Substitutions in a nanobody against ribosomal-protein-alanine acetyltransferase

The target, ribosomal-protein-alanine acetyltransferase from Desulfatiglans: MIAYVEVTAANFERYCSEICRLEETAFRTPWSEAAYRQELDNPVSRLWVLLEGGSFAGYACFWIFAQELHIMKIALLAPMRGRGLASKLMERIVAEGGAAGARSAWLEVRPSNAAALRLYARQGFEEVGRRRSYYSDSGEDAVLMSRSILQYSASGEL

The starting nanobody, numbered sequentially rather than by an antibody scheme: QVQLVESGGGLVQAGGSLRLSCAASGRTDLIYYMGWFRQAPGKERDIVAAITTRGGNTYYADSVKGRFTISRDNAKNTVYLQMNSLKPEDTAVYYCNATSFDPRTGRYTESWGQGTQVTVSS

Structure prediction before any mutation:
Amino acid sequence: MIAYVEVTAANFERYCSEICRLEETAFRTPWSEAAYRQELDNPVSRLWVLLEGGSFAGYACFWIFAQELHIMKIALLAPMRGRGLASKLMERIVAEGGAAGARSAWLEVRPSNAAALRLYARQGFEEVGRRRSYYSDSGEDAVLMSRSILQYSASGEL
Amino acid sequence: QVQLVESGGGLVQAGGSLRLSCAASGRTDLIYYMGWFRQAPGKERDIVAAITTRGGNTYYADSVKGRFTISRDNAKNTVYLQMNSLKPEDTAVYYCNATSFDPRTGRYTESWGQGTQVTVSS
């Protein structure tokens, strides 16, 4: 059973070590615990934990502001990958952005991250630009991707 | 680091117009949105308007909707606030703001200009 938990100052200590441990194993330049605490004070930021059967499975950080959703970080534990959970998490984040008024979603990704690029393409994202030499550790450009978000009317018409 | 320089403030009669400018320099590639805040005497600093750097989407406080327009010149890294139909209650120091985020480190940073005075006489 999949659950999404919004992380706040009140429950961050419960998830902090799992988030930081996954950061250190999943990313070349991990975010610090201090960076995550700073996000809790950022009014446009959302930090979610994904639970599978009540156990920590991953997390995401995203911003919603001025009709835009920005996906800043998504990570799953290695055993949780390849099971469609990343797609479900992405779908849930996009739905949350749309409910909050976002009309488009944006993200940046390493061109060498082929798995992420395939996931984002399946989720309707398209490359719309590049930021040269964005990743200082590798010298890679960042691939900027976006998609539109459909809005439903208040009457519920589909 | 992002540096912000405002200009365009001044004294104007009610019903008049002013255009504020804010030029950004430094690590402008990390800016996600820029905007304007204002602080009237004895009041807290409040958001007025903002514009996103990726999608060009705008936000306006209810008190300025229909009167103020925010726009951006990407080539100059400059945002503008066109203020029309000015009222005495618009009198404030106007501050340019840029919100930056570095997804490599997770570092969130706000940059502020020095402020420019706008005074609307009745």
């Amino acid at each position: 059973m999949i659950a999404y938990v919004e992380v706040t100052a009140a429950n961050f200590e419960r998830y902090c070590s799992e988030i930081c441990r996954l950061e250190e194993t999943a990313f070349r330049t991990p975010w610090s615990e201090a960076a995550y605490r700073q996000e809790l004070d950022n009014p446009v930021s959302r930090l979610w934990v994904l639970l599978e059967g009540g156990s920590f499975a991953g997390y995401a950080c995203f911003w919603i502001f001025a009709q835009e959703l920005h996906i800043m970080k998504i990570a799953l534990l290695a055993p949780m990958r390849g099971r469609g959970l990343a797609s479900k998490l992405m779908e849930r984040i996009v739905a949350e952005g749309g409910a909050a008024g976002a009309r488009s979603a944006w993200l940046e990704v390493r061109p060498s991250n082929a798995a992420a690029l395939r996931l984002y393409a399946r989720q309707g994202f398209e490359e719309v630009g590049r930021r040269r030499s964005y990743y200082s550790d590798s010298g890679e450009d960042a691939v900027l991707m976006s998609r539109s978000i459909l809005q439903y009317s208040a009457s519920g018409e589909l | 680091q992002v540096q912000l320089v405002e200009s365009g403030g001044g004294l104007v009669q009610a019903g008049g117009s002013l255009r504020l400018s804010c030029a950004a320099s430094g690590r402008t590639d990390l800016i996600y949105y820029m905007g304007w805040f204002r602080q009237a005497p004895g009041k807290e600093r409040d958001i007025v308007a903002a514009i996103t750097t990726r999608g060009g989407n705008t936000y306006y406080a209810d008190s300025v909707k229909g009167r103020f327009t925010i726009s951006r010149d990407n080539a100059k890294n400059t945002v503008y606030l066109q203020m029309n139909s000015l009222k005495p209650e618009d009198t404030a120091v106007y501050y340019c703001n840029a919100t930056s985020f570095d997804p490599r480190t997770g570092r969130y940073t706000e940059s502020w200009g020095q402020g420019t005075q706008v005074t609307v006489s009745s």

All structures and binding effects here are computed estimates that only experiments could confirm.

Round 1. We look at valine in place of the binder's Phe101, in CDR3, and the prediction is reduced binding. Phenylalanine rests against the target's Trp31, Trp63 and Met72, whereas valine meets only Tyr134. It is probably too short to fill this hydrophobic site, and Phe101 stays.

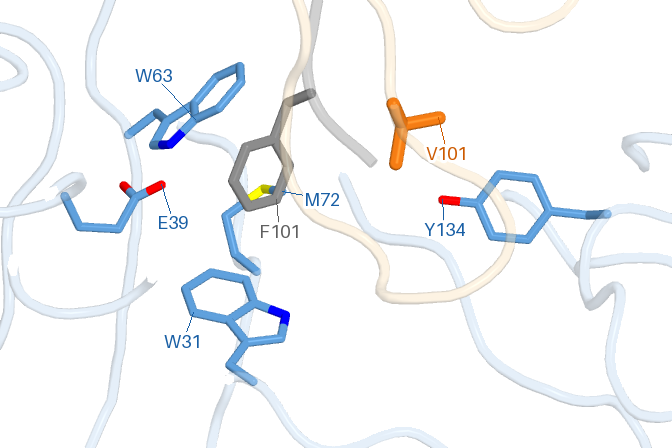
Valine in place of Phe101 near target Trp31, Trp63, Met72 and Tyr134, with the old side chain gray, the new one orange and target residues blue. The close-ups each come from a single predicted structure, whose polar contacts are dashed; the text counts only contacts that most of the models share.

Round 2. When it comes to isoleucine in place of Phe101, predicted binding gets worse. Isoleucine does reach the target's Trp31, Trp63 and Met72, so lost partners do not explain the result. A flat ring may fit the tryptophans better than a branched chain, and phenylalanine is retained.

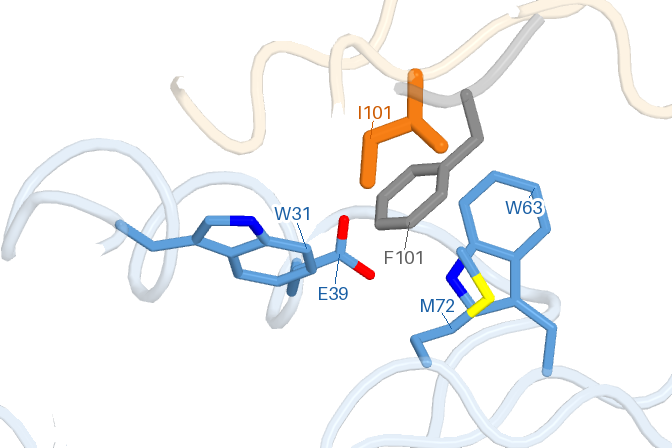
Isoleucine in place of Phe101, with target Trp31, Trp63 and Met72.

Round 3. With asparagine in place of Tyr33, in CDR1, computed binding is greatly reduced. Tyrosine lies against the target's Phe65, a surface that a small polar amide would probably cover poorly. The variant has no reliable modelled pose and is discarded.

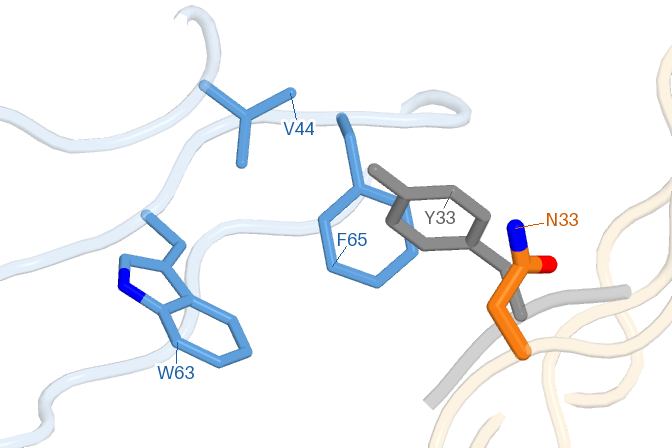
Asparagine in place of Tyr33, with target Val44, Trp63 and Phe65.

Round 4. A variant has methionine in place of Tyr33 and phenylalanine in place of Gly106, in CDR3. Of the two designs, the best so far is predicted to bind much better, and it stands. The variant cannot be placed with confidence. Methionine removes the ring beside target Phe65, while phenylalanine adds bulk where glycine only skims target Trp31, Ala35, Gln38 and Glu39. Either could be responsible.

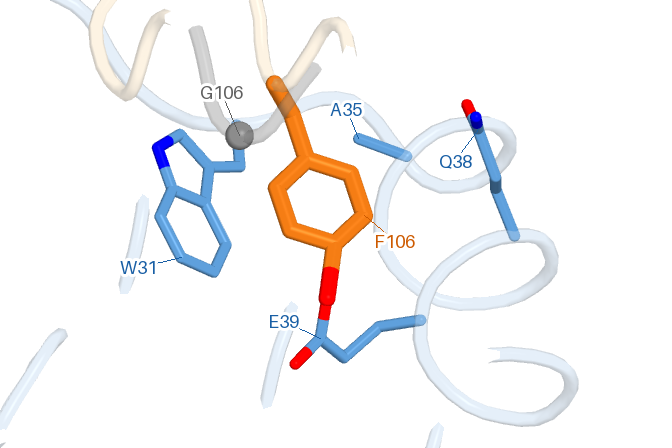
Phenylalanine in place of Gly106, with target Trp31, Ala35, Gln38 and Glu39.

Round 5. Predicted binding with arginine in place of Thr52, in CDR2, deteriorates sharply. Threonine nestles against the target's Phe65 and Glu68 and hydrogen-bonds to the latter. Arginine would complement the glutamate's charge, but no dependable pose emerges, perhaps because there is too little room. Thr52 remains.

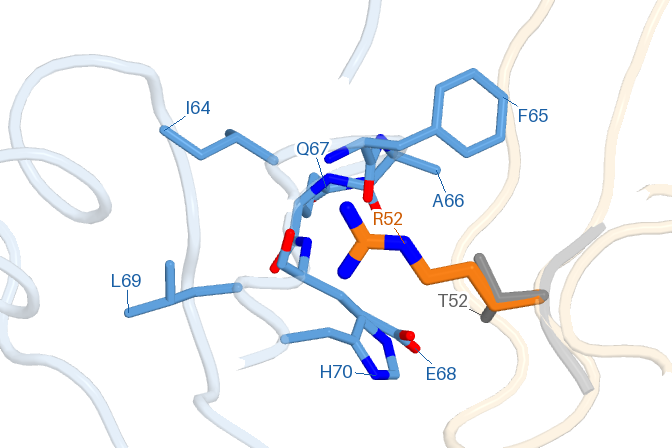
Arginine in place of Thr52, overlaid on the earlier pose, with target Phe65, Glu68 and His70.

Round 6. For tryptophan in place of Tyr32, in CDR1, the model expects binding to fall. Both rings contact the target's Trp63, His70 and Met72, but only tyrosine hydrogen-bonds to target Glu108. The binder's Leu30 and Thr99 also lose touch with target Tyr134 and Trp63, respectively, suggesting that the larger ring disturbs its neighbours. Tyrosine is kept.

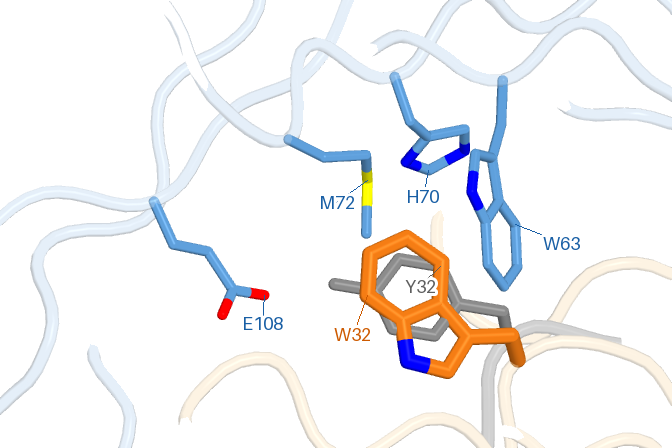
Tryptophan in place of Tyr32, with target Trp63, His70, Met72 and Glu108.

Round 7. We examine leucine in place of Tyr32, and the forecast is weaker binding. Of tyrosine's target partners, leucine keeps only Trp63, and the binder's Arg54 comes away from target His70. A greasy side chain without a ring or polar tip seems inadequate for this partly polar site, so Tyr32 stays.

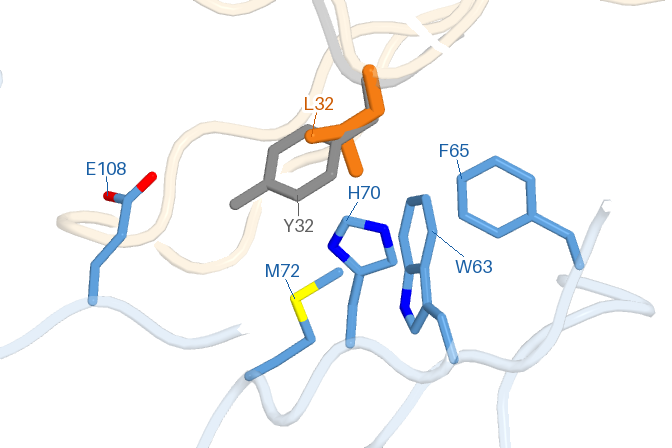
Leucine in place of Tyr32, with target Trp63, His70, Met72 and Glu108.

Round 8. As for phenylalanine in place of Tyr59, in CDR2, predicted binding stays about where it is. Neither residue contacts the target consistently, so the missing hydroxyl presumably matters little. The substitution is not adopted.

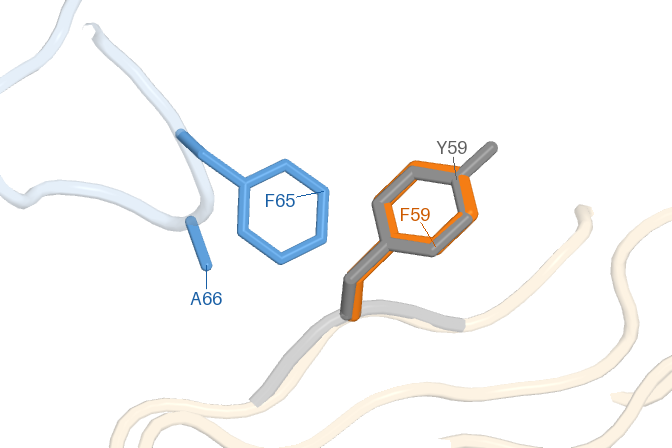
Phenylalanine in place of Tyr59, with target Phe65 and Ala66.

Round 9. With tyrosine in place of Pro103, in CDR3, modelled binding is enhanced. Proline makes a backbone hydrogen bond to the target's Trp31 and leans on Tyr134. Tyrosine preserves these contacts, extends the packing to target Tyr135, and hydrogen-bonds to the backbone of target Tyr134 and Ser136. Its longer reach and polar tip appear to suit this target loop. The variant becomes the best design so far.

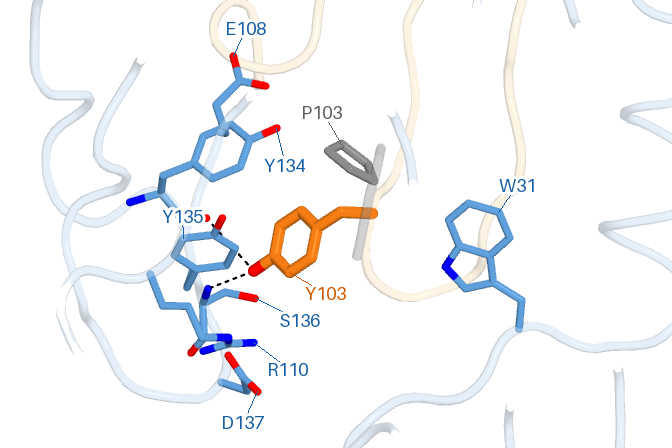
Tyrosine in place of Pro103, with target Trp31, Tyr134, Tyr135 and Ser136.

Round 10. Between the best design so far and a variant with isoleucine in place of Ser100, in CDR3, neither is clearly the better predicted binder. Serine only brushes the target's Trp63, and isoleucine finds no lasting partner, so its hydrophobic surface apparently goes unused. Ser100 remains.

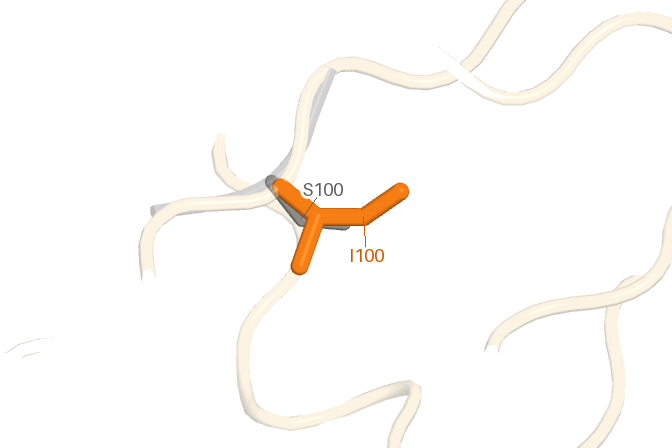
Isoleucine in place of Ser100, with no target residue near enough to draw.

Round 11. Computed binding with tryptophan in place of Arg107, in CDR3, remains comparable. Arginine grazes the target's Ser32, Ala34, Ala35 and Gln38, while tryptophan settles against Ala34, Ala35 and Gln38. Why the added packing brings no benefit is unclear, and Arg107 is kept.

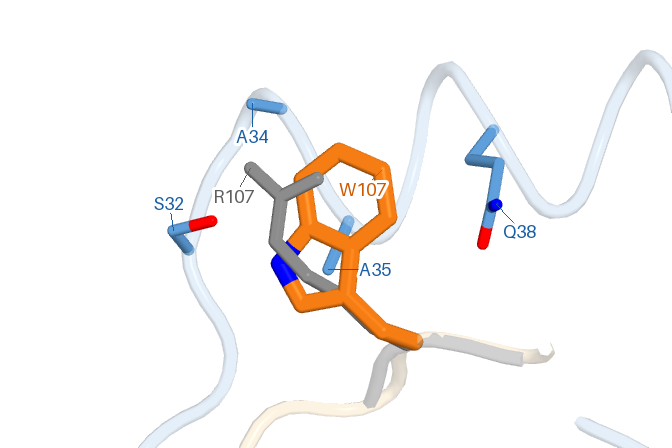
Tryptophan in place of Arg107, with target Ser32, Ala34, Ala35 and Gln38.

Round 12. For arginine in place of Tyr103 together with aspartate in place of Tyr108, both in CDR3, the model expects binding to fall steeply. No trustworthy pose is found. The variant gives up the ring against target Tyr134 and Tyr135, as well as the ring against target Gln38, Asn42 and Trp63. Aspartate might also be repelled by target Glu39, but the effects cannot be separated. Both tyrosines stay.

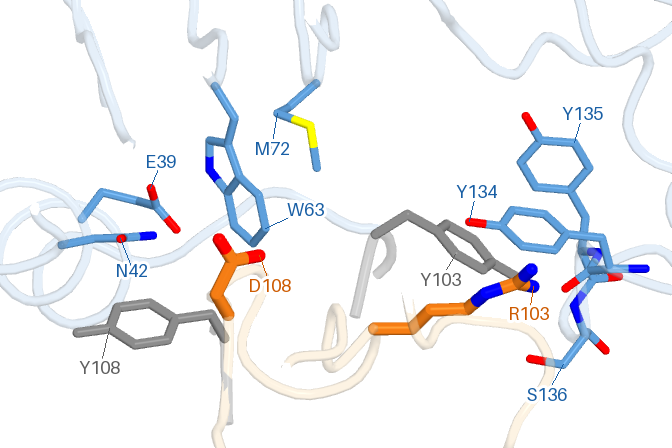
Aspartate in place of Tyr108 and arginine in place of Tyr103, overlaid on the earlier pose, with target Glu39, Asn42, Trp63, Tyr134 and Tyr135.

Round 13. We consider histidine in place of Tyr32 with glutamine in place of Tyr108, and the prediction is little change in binding. Histidine keeps the target's Trp63 and His70 but loses Met72 and Glu108. Glutamine retains tyrosine's contacts and adds a hydrogen bond to target Asn42, while the binder's Tyr103 shifts from target Tyr135 toward Met72. Gains may offset losses, or both substitutions may simply be tolerated. Neither is carried forward.

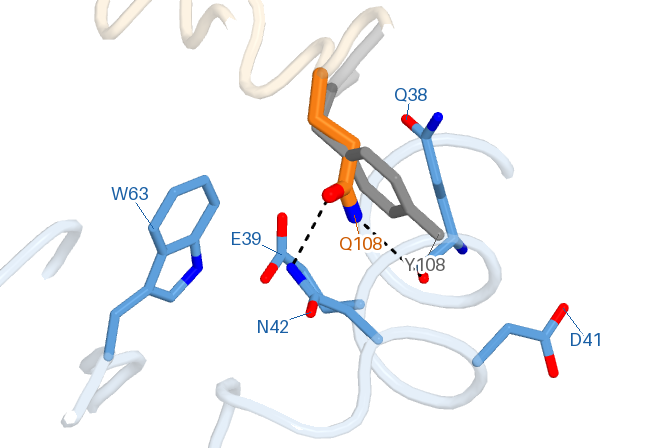
Glutamine in place of Tyr108, with target Gln38, Asn42 and Trp63.

Round 14. When it comes to aspartate in place of Arg27, in CDR1, with tryptophan in place of Tyr32, predicted binding gets much worse. Arginine lightly touches target Tyr134, and aspartate has no stable contact. Tryptophan again lacks the hydrogen bond to target Glu108, and the binder's Arg54 and Tyr103 lose their packing with target His70 and Tyr135, respectively. Round 6 suggests that tryptophan contributes to the decline, but aspartate's share is unknown. The pair is rejected.

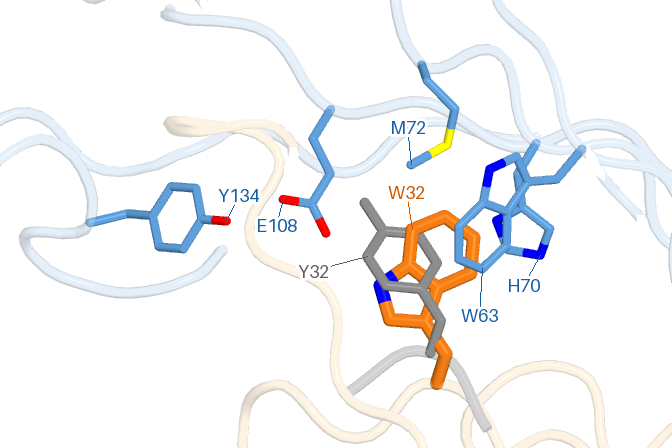
Tryptophan in place of Tyr32, with target Trp63, His70, Met72 and Glu108.

Round 15. With histidine in place of Arg54, in CDR2, modelled binding is essentially unaltered. Arginine lies along the target's His70 and Trp106 and forms a salt bridge with Glu108, but sits near the like charge of Arg131. Histidine keeps that packing, also reaches target Arg131 and Leu144, and hydrogen-bonds to target Glu108 and Arg131. Relief from repulsion may balance the lost salt bridge. Arg54 is retained.

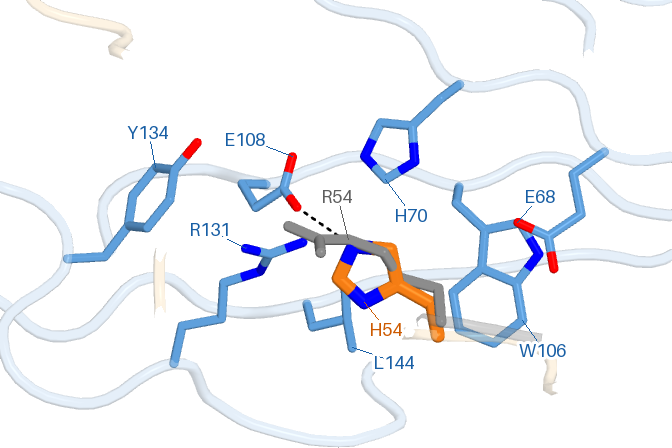
Histidine in place of Arg54, with target His70, Trp106, Glu108, Arg131 and Leu144.

Round 16. A variant carries phenylalanine in place of Arg27 and isoleucine in place of Thr58, in CDR2. Of the two designs, the best so far is the better predicted binder and is kept. The original residues only skim target Tyr134 and Ala66, respectively, and neither replacement holds a contact. Such marginal changes do not explain the decline.

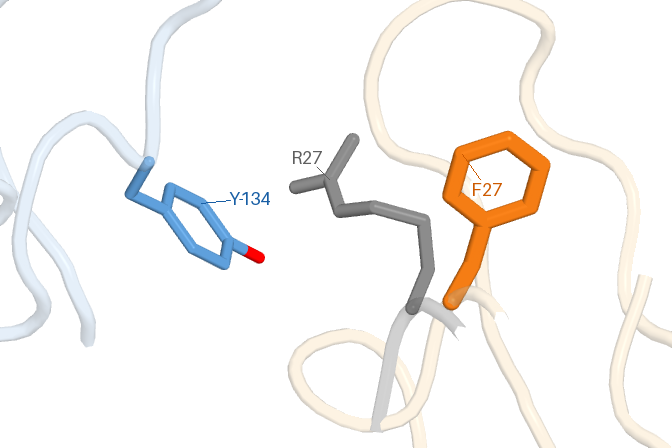
Phenylalanine in place of Arg27, with target Tyr134.

Round 17. Predicted binding with proline in place of Gly55, in CDR2, and arginine in place of Tyr103 deteriorates greatly. Proline touches the target's Glu68 and Trp106 but, having no backbone NH, loses glycine's hydrogen bond to Glu68. The new arginine leaves target Tyr135 for Met72 and Leu107 and forms a salt bridge with target Glu108, while the binder's Arg54 loses its own. The arginines may compete, or proline may distort CDR2. Neither substitution is tested alone, and both are dropped.

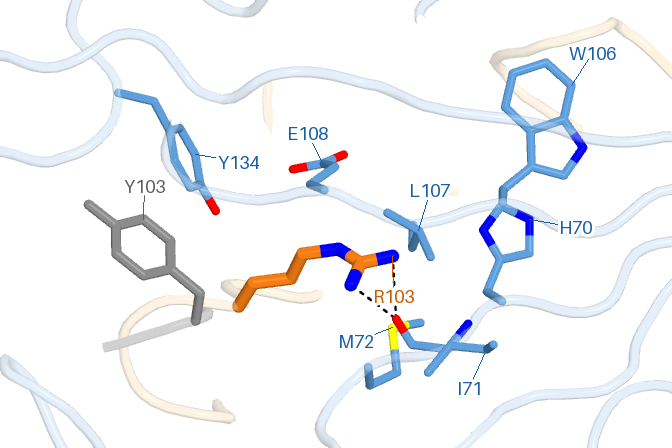
Arginine in place of Tyr103, with target Met72, Leu107, Glu108 and Tyr134.

Round 18. For leucine in place of Arg104 with arginine in place of Tyr108, both in CDR3, the model expects binding to rise. Leucine stays against target Thr29, giving up a hydrogen bond to target Ser136 and gaining a backbone bond to target Trp31. The new arginine preserves tyrosine's contacts with target Gln38, Asn42 and Trp63 and adds a salt bridge to target Glu39. The binder's Asp102 now hydrogen-bonds to target Tyr134, and Tyr103 trades bonds to the target backbone for packing on target Met72 and Glu108. The salt bridge plausibly helps, but the credit belongs to the pair, and both are adopted.

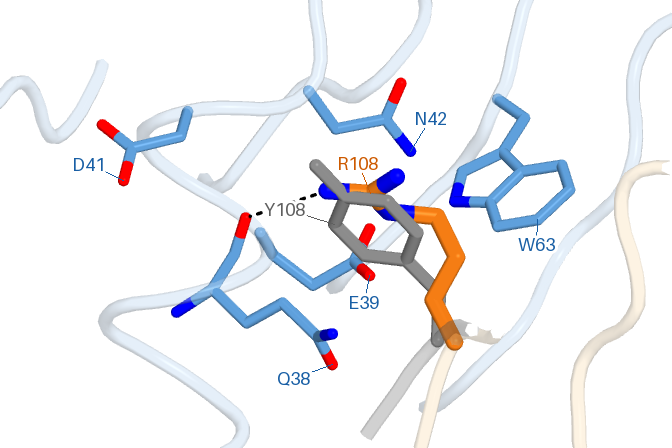
Arginine in place of Tyr108, with target Gln38, Glu39, Asn42 and Trp63.

The best design overall carries Tyr103, Leu104 and Arg108. It has a confidently modelled interface and is predicted to bind far better than the starting nanobody.

Its sequence: QVQLVESGGGLVQAGGSLRLSCAASGRTDLIYYMGWFRQAPGKERDIVAAITTRGGNTYYADSVKGRFTISRDNAKNTVYLQMNSLKPEDTAVYYCNATSFDYLTGRRTESWGQGTQVTVSS

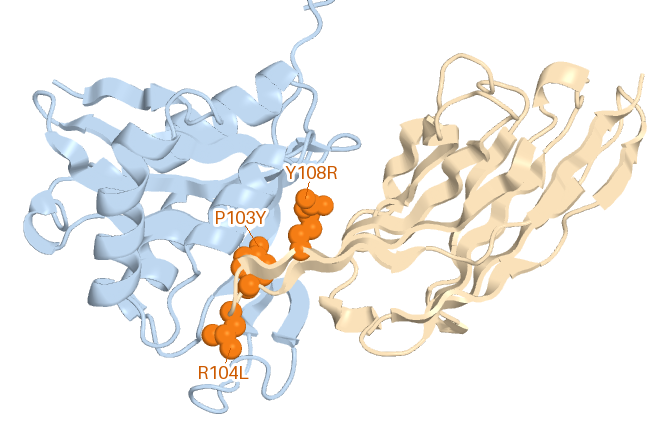
The final complex, with the target pale blue, the binder pale orange and the substituted side chains as orange spheres.

The predictions favor a binder with aromatic rings over this target's hydrophobic surface: phenylalanine at 101 against target Trp31, Trp63 and Met72, tyrosine at 33 against target Phe65, and tyrosine at 32, which also bonds to target Glu108. Tyrosine at binder position 103, beside target Tyr134, is the only substitution predicted to help by itself.

Around these rings, the models favor polar partners for the target's charges. The binder's compact Thr52, the Gly55 backbone and Asn57 engage target Glu68, and its Asp29 pairs with target Arg131. Arginine or histidine at 54 serves target Glu108. Arginine at binder position 108 reaches target Glu39 and is favored in combination with leucine at 104.

The predictions argue against valine or isoleucine at 101, tryptophan or leucine at 32, asparagine at 33 and arginine at 52. Methionine at 33, phenylalanine at 106, proline at 55, arginine at 103, aspartate at 108 and the substitutions at 27 and 58 are suspect, though seen only in pairs. Added hydrophobicity at 59, 100 or 107 brings no predicted gain.